# Side-chain requirements for a nanobody against an AsnC/Lrp ligand-binding domain

This site posed a mixed chemical problem: an exposed proline and phenylalanine lay among acidic residues, next to a strand bearing lysines. A binder had to cover the nonpolar patch while accommodating both kinds of charge. The target was an AsnC/Lrp ligand-binding domain-containing transcription regulator from unclassified Thermoplasmata, and the binder was a nanobody (VHH). All structures and binding outcomes came from modelling of the complexes, not from measurement.

Target sequence: MVFAYVLISTKNSYEHEVAGKLSRLDEVVDVEPLLVEETALADPFFEDYALIVKIKADNSKILKKIVDDKIHTIYGVEKTKVASRPKF

Starting nanobody: QVQLVESGGRLVQTGGSLRLSCAASGDTDRINIMGWFRQAPGKEREFVAAIRISTGKLYYADSVAGRFTISRDNAKNTVALQMNSLKPEDTAIYYCAAEVTPPRGYSEDYWGQGTQVTVSS

This is the structural model for those sequences.
């Protein structure tokens, strides 16, 4: 069992709909908006992304399939990034 | 598939200047963003500066804006960080970072091993 964080960018105004669809996936532990209010400056490694998702998988091969086949395919998802260390 | 090697970190006095360099090798045509983060003892890693490769747009943290300048040398896939008016608060390990997106699939971030910058009072 491995856990990973996935950063997700969405089509404009699709953040809520995408978060709802993500939360219904069995592999998704948590979905949250990516908040940057305290820094005031855009960090380009994070500024493109609207959501952060914690997922669980049996191994890294299955984790890749979850991202590519179940997350990236949700209507409204534009970019995905697997983060080794999330910024909270 | 991308390796990043930092260089240039050393001890300098307050008010001094220092230039860091980061060379990328490997699958460098897929780099979207190159930049710098830093981590001081007992603190979280924080963003310093970056370049978005497609647009050339430059990004700076508030704490370094006006003192640090990031630049890119296309010939060697190298970014540099010119650090002026250094303060003791700038003491940290500086990490080069790159966001890489393969032709298909998700993006990932790559990190160098870090270079130590120490600013004495």
């Amino acid at each position: 069992m491995v856990f990973a964080y996935v950063l997700i960018s969405t089509k404009n105004s699709y953040e809520h709909e995408v978060a709802g669809k993500l939360s219904r996936l069995d592999e998704v532990v948590d979905v949250e908006p990516l908040l940057v209010e305290e820094t005031a400056l855009a960090d380009p490694f994070f500024e493109d992304y609207a959501l952060i998702v914690k997922i669980k998988a049996d191994n890294s091969k299955i984790l890749k399939k979850i991202v590519d086949d179940k997350i990236h395919t949700i209507y409204g998802v534009e970019k995905t990034k697997v983060a080794s260390r999330p910024k909270f | 598939q991308v390796q990043l090697v930092e260089s240039g970190g050393r001890l300098v006095q307050t008010g001094g200047s220092l230039r860091l360099s980061c060379a990328a090798s490997g699958d460098t045509d897929r780099i979207n963003i190159m930049g710098w983060f830093r981590q001081a003892p007992g603190k979280e890693r924080e963003f310093v500066a970056a370049i978005r490769i497609s647009t050339g747009k430059l990004y700076y943290a508030d704490s370094v804006a006006g003192r640090f300048t990031i630049s890119r040398d296309n010939a060697k896939n190298t970014v540099a960080l010119q650090m002026n008016s250094l303060k003791p608060e700038d003491t940290a390990i500086y990490y080069c970072a790159a966001e890489v997106t393969p032709p298909r699939g998700y993006s990932e971030d790559y990190w160098g091993q870090g270079t130590q910058v120490t600013v004495s009072s």

Residues were numbered sequentially along each chain, not by an antibody scheme. Each step mutated the incumbent, the best design so far, and was compared with it. Mutated residues always belonged to the binder.

## The nonpolar patch and neighbouring strand

Step 1 changed Gly35 to Glu in CDR1 and Ser107 to Glu in CDR3. Gly35 had grazed target Phe45, while Ser107 had made backbone hydrogen bonds with target Thr80 and Val82 and rested against Lys81. The pair was predicted to impair binding severely. Glu35 lay near target Asp43, the Val82 bond disappeared, and binder Phe37 left Phe45. Charge repulsion and crowding were both plausible causes.

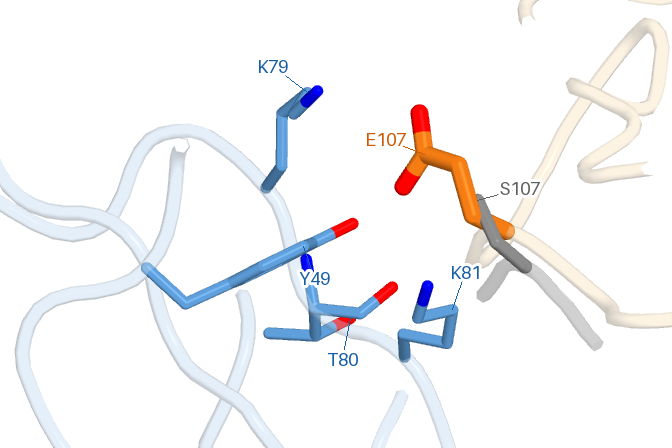
Ser107 to Glu near target Tyr49, Thr80 and Lys81, with the old side chain in gray, the new one in orange and target residues in blue. These views use one predicted model apiece and draw its polar contacts as dashes; the text follows the consensus of the predictions, so the two can differ.

Step 2 changed Ala98 to Lys and Glu99 to Asp in CDR3. Ala98 had only brushed target Phe45; Glu99 had packed against it, hydrogen-bonded to Tyr49 and formed a salt bridge with Lys81. The modelled interaction became much weaker. Asp99 kept the salt bridge but lost Tyr49, probably for lack of reach, although Lys98 may also have contributed.

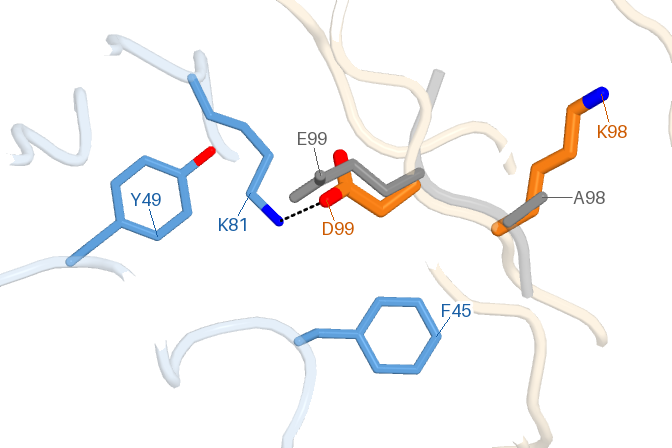
Glu99 to Asp and Ala98 to Lys, with target Phe45, Tyr49 and Lys81.

Step 3 changed CDR2 Ala50, which sat against target Pro44, to Ile. This was predicted to destabilize the complex greatly. No reliable binding arrangement emerged, suggesting too little room for a branched side chain.

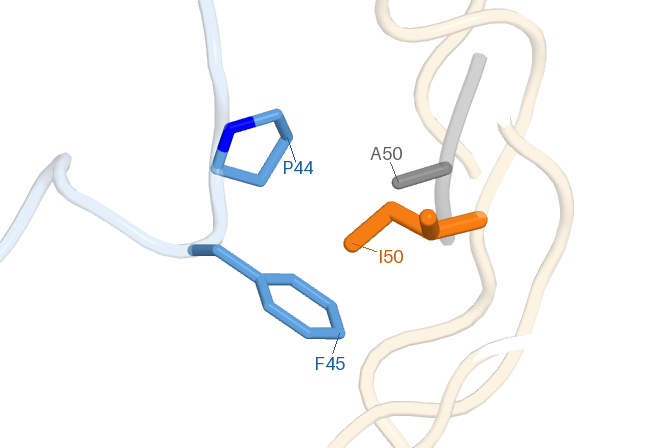
Ala50 to Ile beside target Pro44 and Phe45.

Step 4 changed Ile33 to Phe in CDR1 and Ala97 to Pro in CDR3. Both had contacted target Phe45, and Ile33 had also covered Pro44. The combination was predicted to be deleterious. Both replacements still met Phe45, but neither Phe33 nor binder Ala50 packed against Pro44. Poorer coverage of the proline may have outweighed a new salt bridge from binder Glu99 to target Lys79.

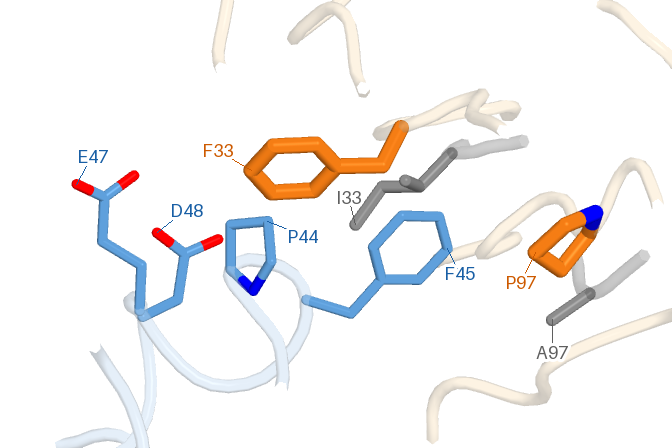
Ile33 to Phe and Ala97 to Pro, with target Pro44 and Phe45.

Step 5 changed Glu99 to Tyr and Tyr106 to His in CDR3. Glu99 had engaged target Phe45, Tyr49 and Lys81, and Tyr106 had lain against Lys64, Val67, Thr80 and Val82. Predicted binding was greatly impaired. The binder shifted, with Tyr99 retaining only Phe45 and His106 hydrogen-bonding to Thr80. Loss of the carboxylate that paired with Lys81 was a likely factor.

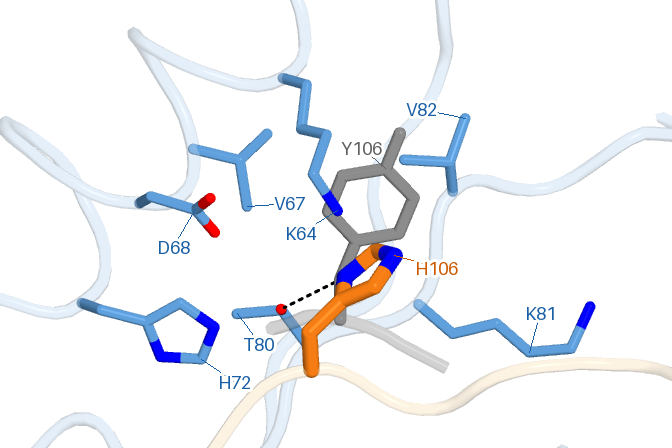
Tyr106 to His near target Lys64, Val67, Thr80 and Val82.

Step 6 changed Pro103 to Ser and Glu108 to Tyr in CDR3. Pro103 had lacked a stable partner, and Glu108 had skimmed target Lys81 and Val82. The modelled interaction weakened sharply. In a shifted pose, Ser103 bonded to Lys81 and Tyr108 met Asp43 and Phe45, but binder Ile33, Phe37 and Ala97 all left Phe45. The new contacts apparently could not replace that nonpolar enclosure.

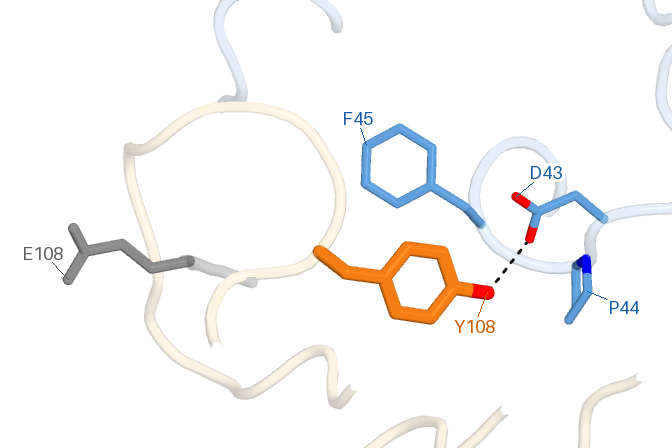
Glu108 to Tyr near target Asp43 and Phe45, with the old binder laid onto the new pose.

Step 7 changed Ile33 to Trp and Gly35 to Leu. Ile33 had covered target Pro44 and Phe45, and Gly35 had lightly touched the latter. A large destabilization was predicted. The binder found no dependable pose, perhaps because the added bulk filled space that the patch needed.

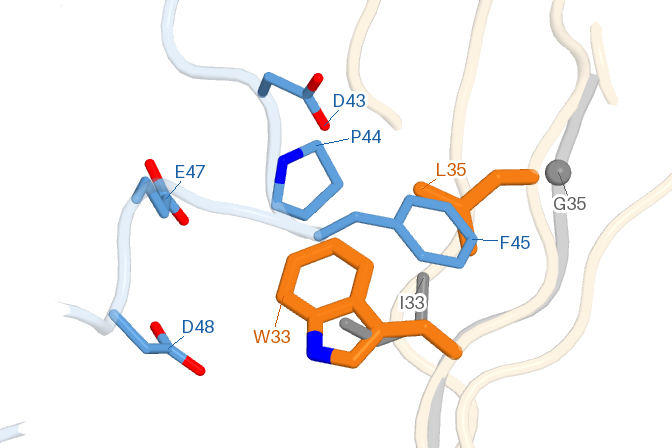
Ile33 to Trp and Gly35 to Leu near target Pro44 and Phe45, with the variant laid onto the earlier design's pose.

## CDR3 and the charged rim

Step 8 changed Met34 to Val in CDR1 and Asp109 to Glu in CDR3. Met34 had grazed target Phe45; Asp109 had packed against Phe45 and paired with Lys81. The mutations were predicted to improve binding, and both entered the incumbent. Val34 remained peripheral, whereas Glu109 kept the old contacts and added a salt bridge to target Arg85. Binder Arg45 and Arg52 gained hydrogen bonds to the backbones of target Pro86 and Pro44, respectively, though some packing elsewhere was lost. The longer acid offered a plausible explanation, but its effect was not separated from that of Val34.

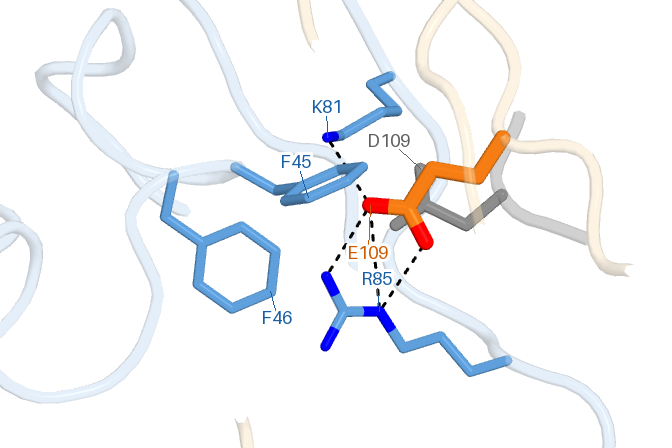
Asp109 to Glu with target Phe45, Lys81 and Arg85.

Step 9 changed CDR3 Pro102, which had no persistent target contact, to Asp. The modelled interaction grew stronger, and the mutation was carried forward. Asp102 also lacked a steady partner, so contacts did not explain the gain.

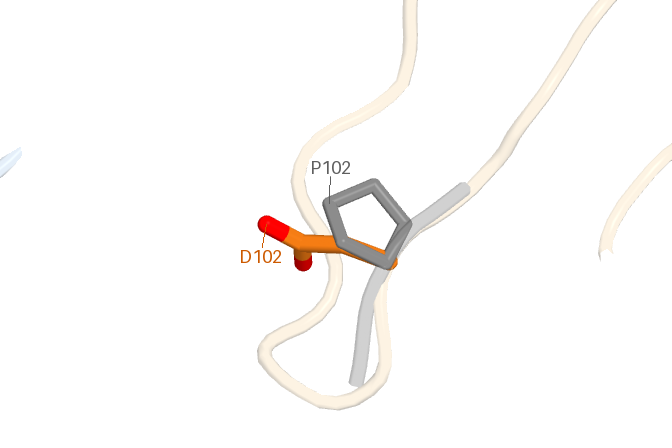
Pro102 to Asp, with no target residue close enough to be drawn.

## CDR1, CDR2 and the aromatic position in CDR3

Step 10 changed Gly35, at the edge of target Phe45, to Val. The mutation was predicted to be strongly deleterious. Val35 packed against the ring, but binder Arg45 lost target Pro86 and framework Tyr95 lost target Phe88. As with Glu and Leu, a side chain here probably disturbed how the binder seated.

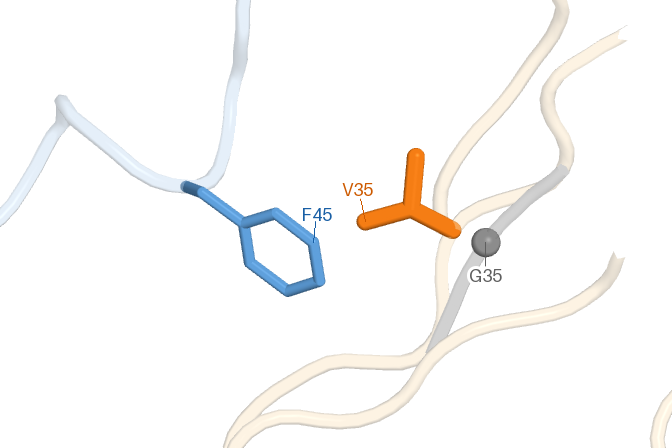
Gly35 to Val beside target Phe45.

Step 11 changed Tyr106 to His alone. In this incumbent the tyrosine had hydrogen-bonded to target Asp68 and packed against Asp68 and His72. The change was predicted to be neutral and was not retained. His106 bonded to both residues and still rested on His72, suggesting that a smaller polar ring sufficed and that Tyr99 had been the main liability in step 5.

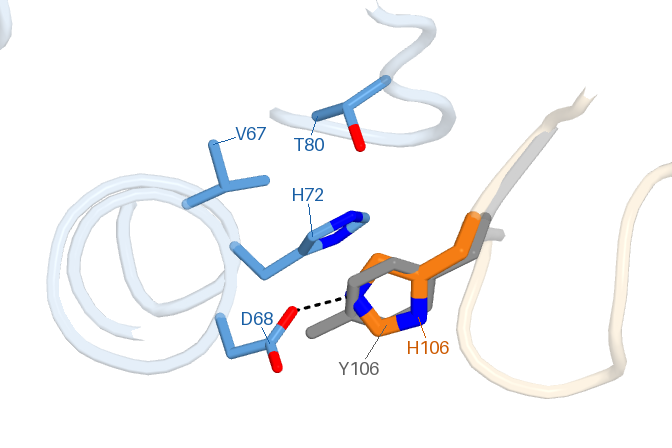
Tyr106 to His with target Asp68 and His72.

Step 12 changed Ile33 to Ser and Ala50 to Met. Both had bordered target Pro44 and Phe45, Ala50 by now only loosely. The pair was predicted to impair binding greatly. Ser33 lost Pro44, and although Met50 packed against both residues, the binder's contacts with target Arg85, Pro86 and Phe88 were disrupted. Moving bulk from position 33 to 50 may have unseated the interface.

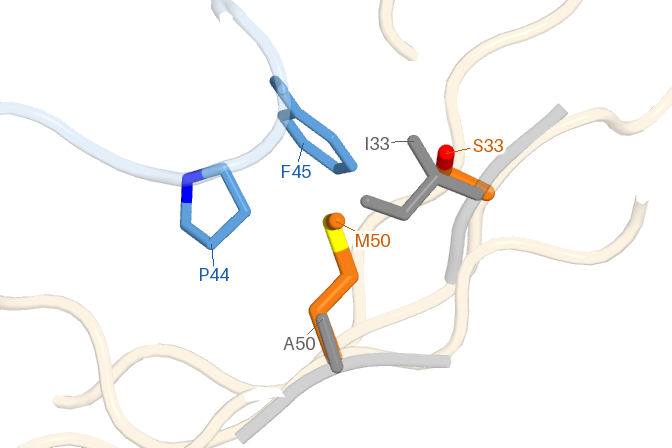
Ala50 to Met and Ile33 to Ser, with target Pro44 and Phe45.

Step 13 changed Ile53 to Pro in CDR2 and Tyr106 to Asn. Ile53 had made no lasting contact, while Tyr106 had engaged target Asp68 and His72. Predicted binding was essentially unchanged, and the incumbent stood. Pro53 stayed clear of the target, and Asn106 hydrogen-bonded to Asp68, His72 and Thr80, suggesting that a ring was dispensable there.

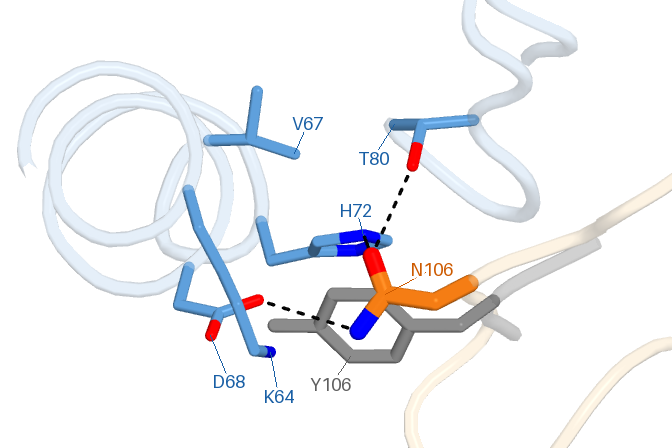
Tyr106 to Asn with target Asp68, His72 and Thr80.

Step 14 changed Ile33, which lay across target Pro44 and Phe45, to Leu. This was predicted to destabilize the complex. Leu33 touched the same residues, so the contacts left the loss unexplained; the position of the branch may have mattered.

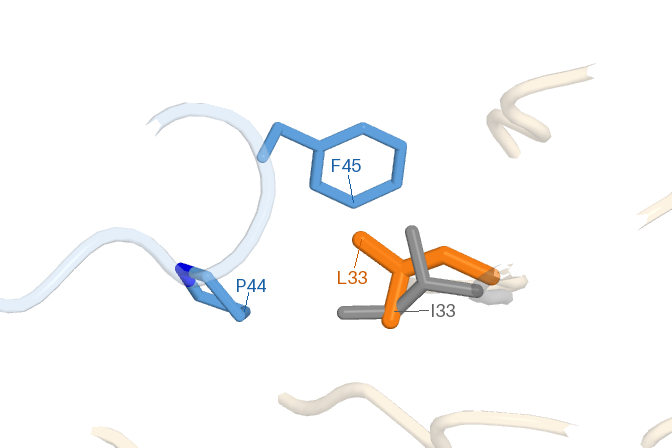
Ile33 to Leu beside target Pro44 and Phe45.

Step 15 changed Ile33, again over target Pro44 and Phe45, to Tyr. The modelled interaction became far weaker. Tyr33 kept both contacts and added hydrogen bonds to target Glu47 and Asp48, but binder Arg52 lost its bond to Pro44, and the framework links to Pro86 and Phe88 broke. Local gains apparently came at the expense of overall fit.

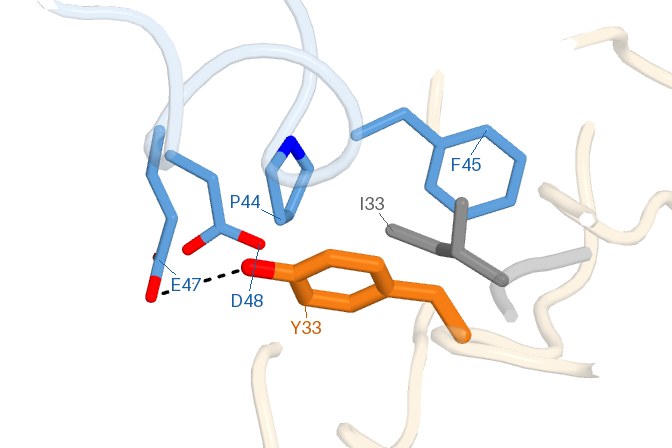
Ile33 to Tyr with target Pro44, Phe45, Glu47 and Asp48.

## Polar contacts around Glu47, Asp48 and Tyr49

Step 16 changed CDR2 Arg52 to Gln. The arginine had formed salt bridges with target Glu47 and Asp48 and bonded to the Pro44 backbone. The mutation was predicted to be highly deleterious. Gln52 scarcely reached Asp48, and a new salt bridge between binder Glu44 and target Lys87 did not compensate. The acidic pair evidently favored a long cation.

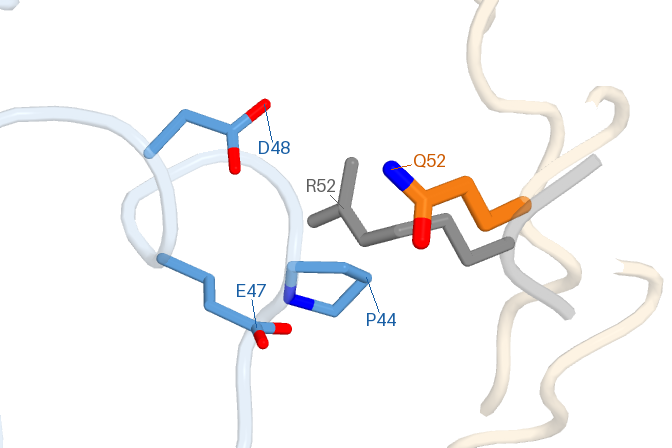
Arg52 to Gln with target Pro44, Glu47 and Asp48.

Step 17 changed Glu99 to Asp and Tyr106 to Ile. Glu99 had contacted target Phe45, Tyr49 and Lys81, and Tyr106 had contacted Asp68 and His72. The pair was predicted to impair binding. Asp99 lost Tyr49 but kept the Lys81 salt bridge, while Ile106 retained only packing against His72. Either missing hydrogen bond could have been responsible.

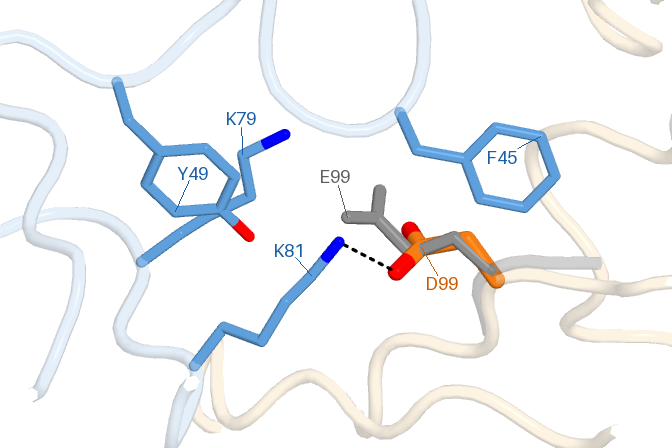
Glu99 to Asp with target Phe45, Tyr49 and Lys81.

Step 18 changed Glu99 to Asp and Tyr106 to Thr, replacing the same partners of target Tyr49 and Asp68. The modelled interaction weakened. Thr106 bonded to target His72 but not Asp68, and Asp99 again missed Tyr49. That recurring loss implicated the shorter acid, though it was never tested alone.

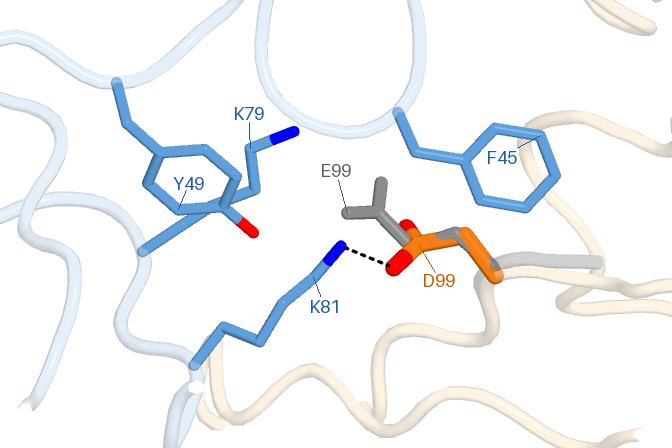
Glu99 to Asp near target Phe45, Tyr49, Lys79 and Lys81.

Step 19 changed Ser107 to Lys. The serine had hydrogen-bonded to target Tyr49, paired its backbone with Thr80 and rested against Lys81. The complex was predicted to be greatly destabilized. No convincing pose remained. Since Glu had also fared poorly here, albeit with a second mutation, size was a likelier common cause than charge.

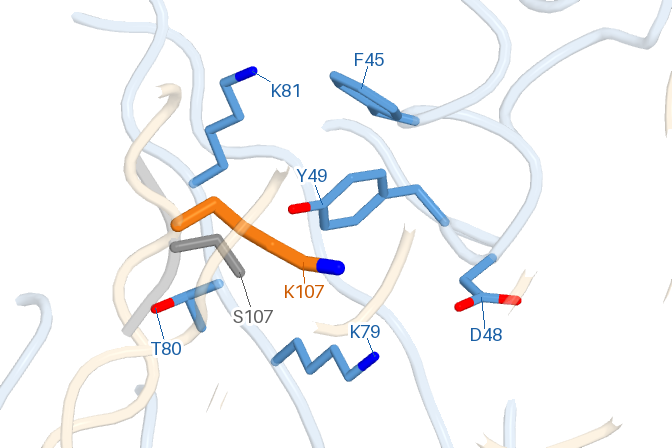
Ser107 to Lys near target Tyr49, Lys79, Thr80 and Lys81.

## The whole interface

The best design was the incumbent from step 9, carrying Met34 to Val, Pro102 to Asp and Asp109 to Glu. It was predicted to bind far better than the starting nanobody, with a confidently modelled interface.

Final nanobody: QVQLVESGGRLVQTGGSLRLSCAASGDTDRINIVGWFRQAPGKEREFVAAIRISTGKLYYADSVAGRFTISRDNAKNTVALQMNSLKPEDTAIYYCAAEVTDPRGYSEEYWGQGTQVTVSS

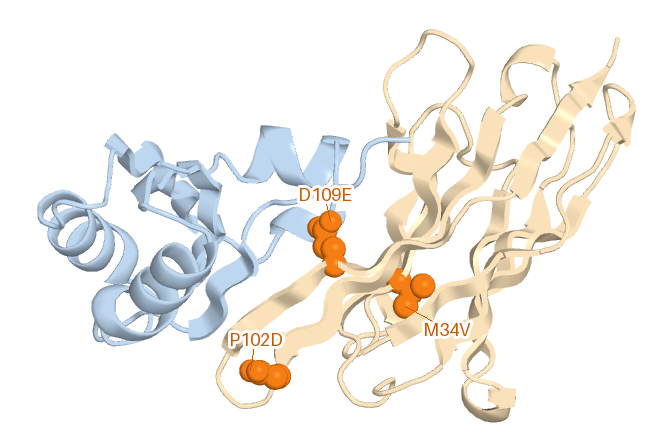
The final complex, with the target in pale blue, the binder in pale orange and side chains that differ from the start as orange spheres.

The predictions favored a snug nonpolar enclosure for target Pro44 and Phe45, formed by binder Ile33, Phe37, Phe47 and Ala97, with Gly35 and Ala50 leaving room. Around it they favored long, complementary charges: Arg52 for target Glu47 and Asp48, Glu99 for Lys81 and Tyr49, and Glu109 for Lys81 and Arg85. A small Ser107 suited backbone pairing with the target strand, while position 106 accepted Tyr, His or Asn, each able to hydrogen-bond to target Asp68. Binder Arg45, Tyr95 and Trp111 extended the interface around target Pro86 and Phe88, and Asp102 was favored without any steady contact.

The changes to avoid, according to the models, were added bulk at binder positions 35, 50 and 107, replacement of Ile33 even by its isomer, and shortening or neutralizing Arg52 or Glu99. Extra local contacts were not favored when they cost the binder its seating on the rest of the site.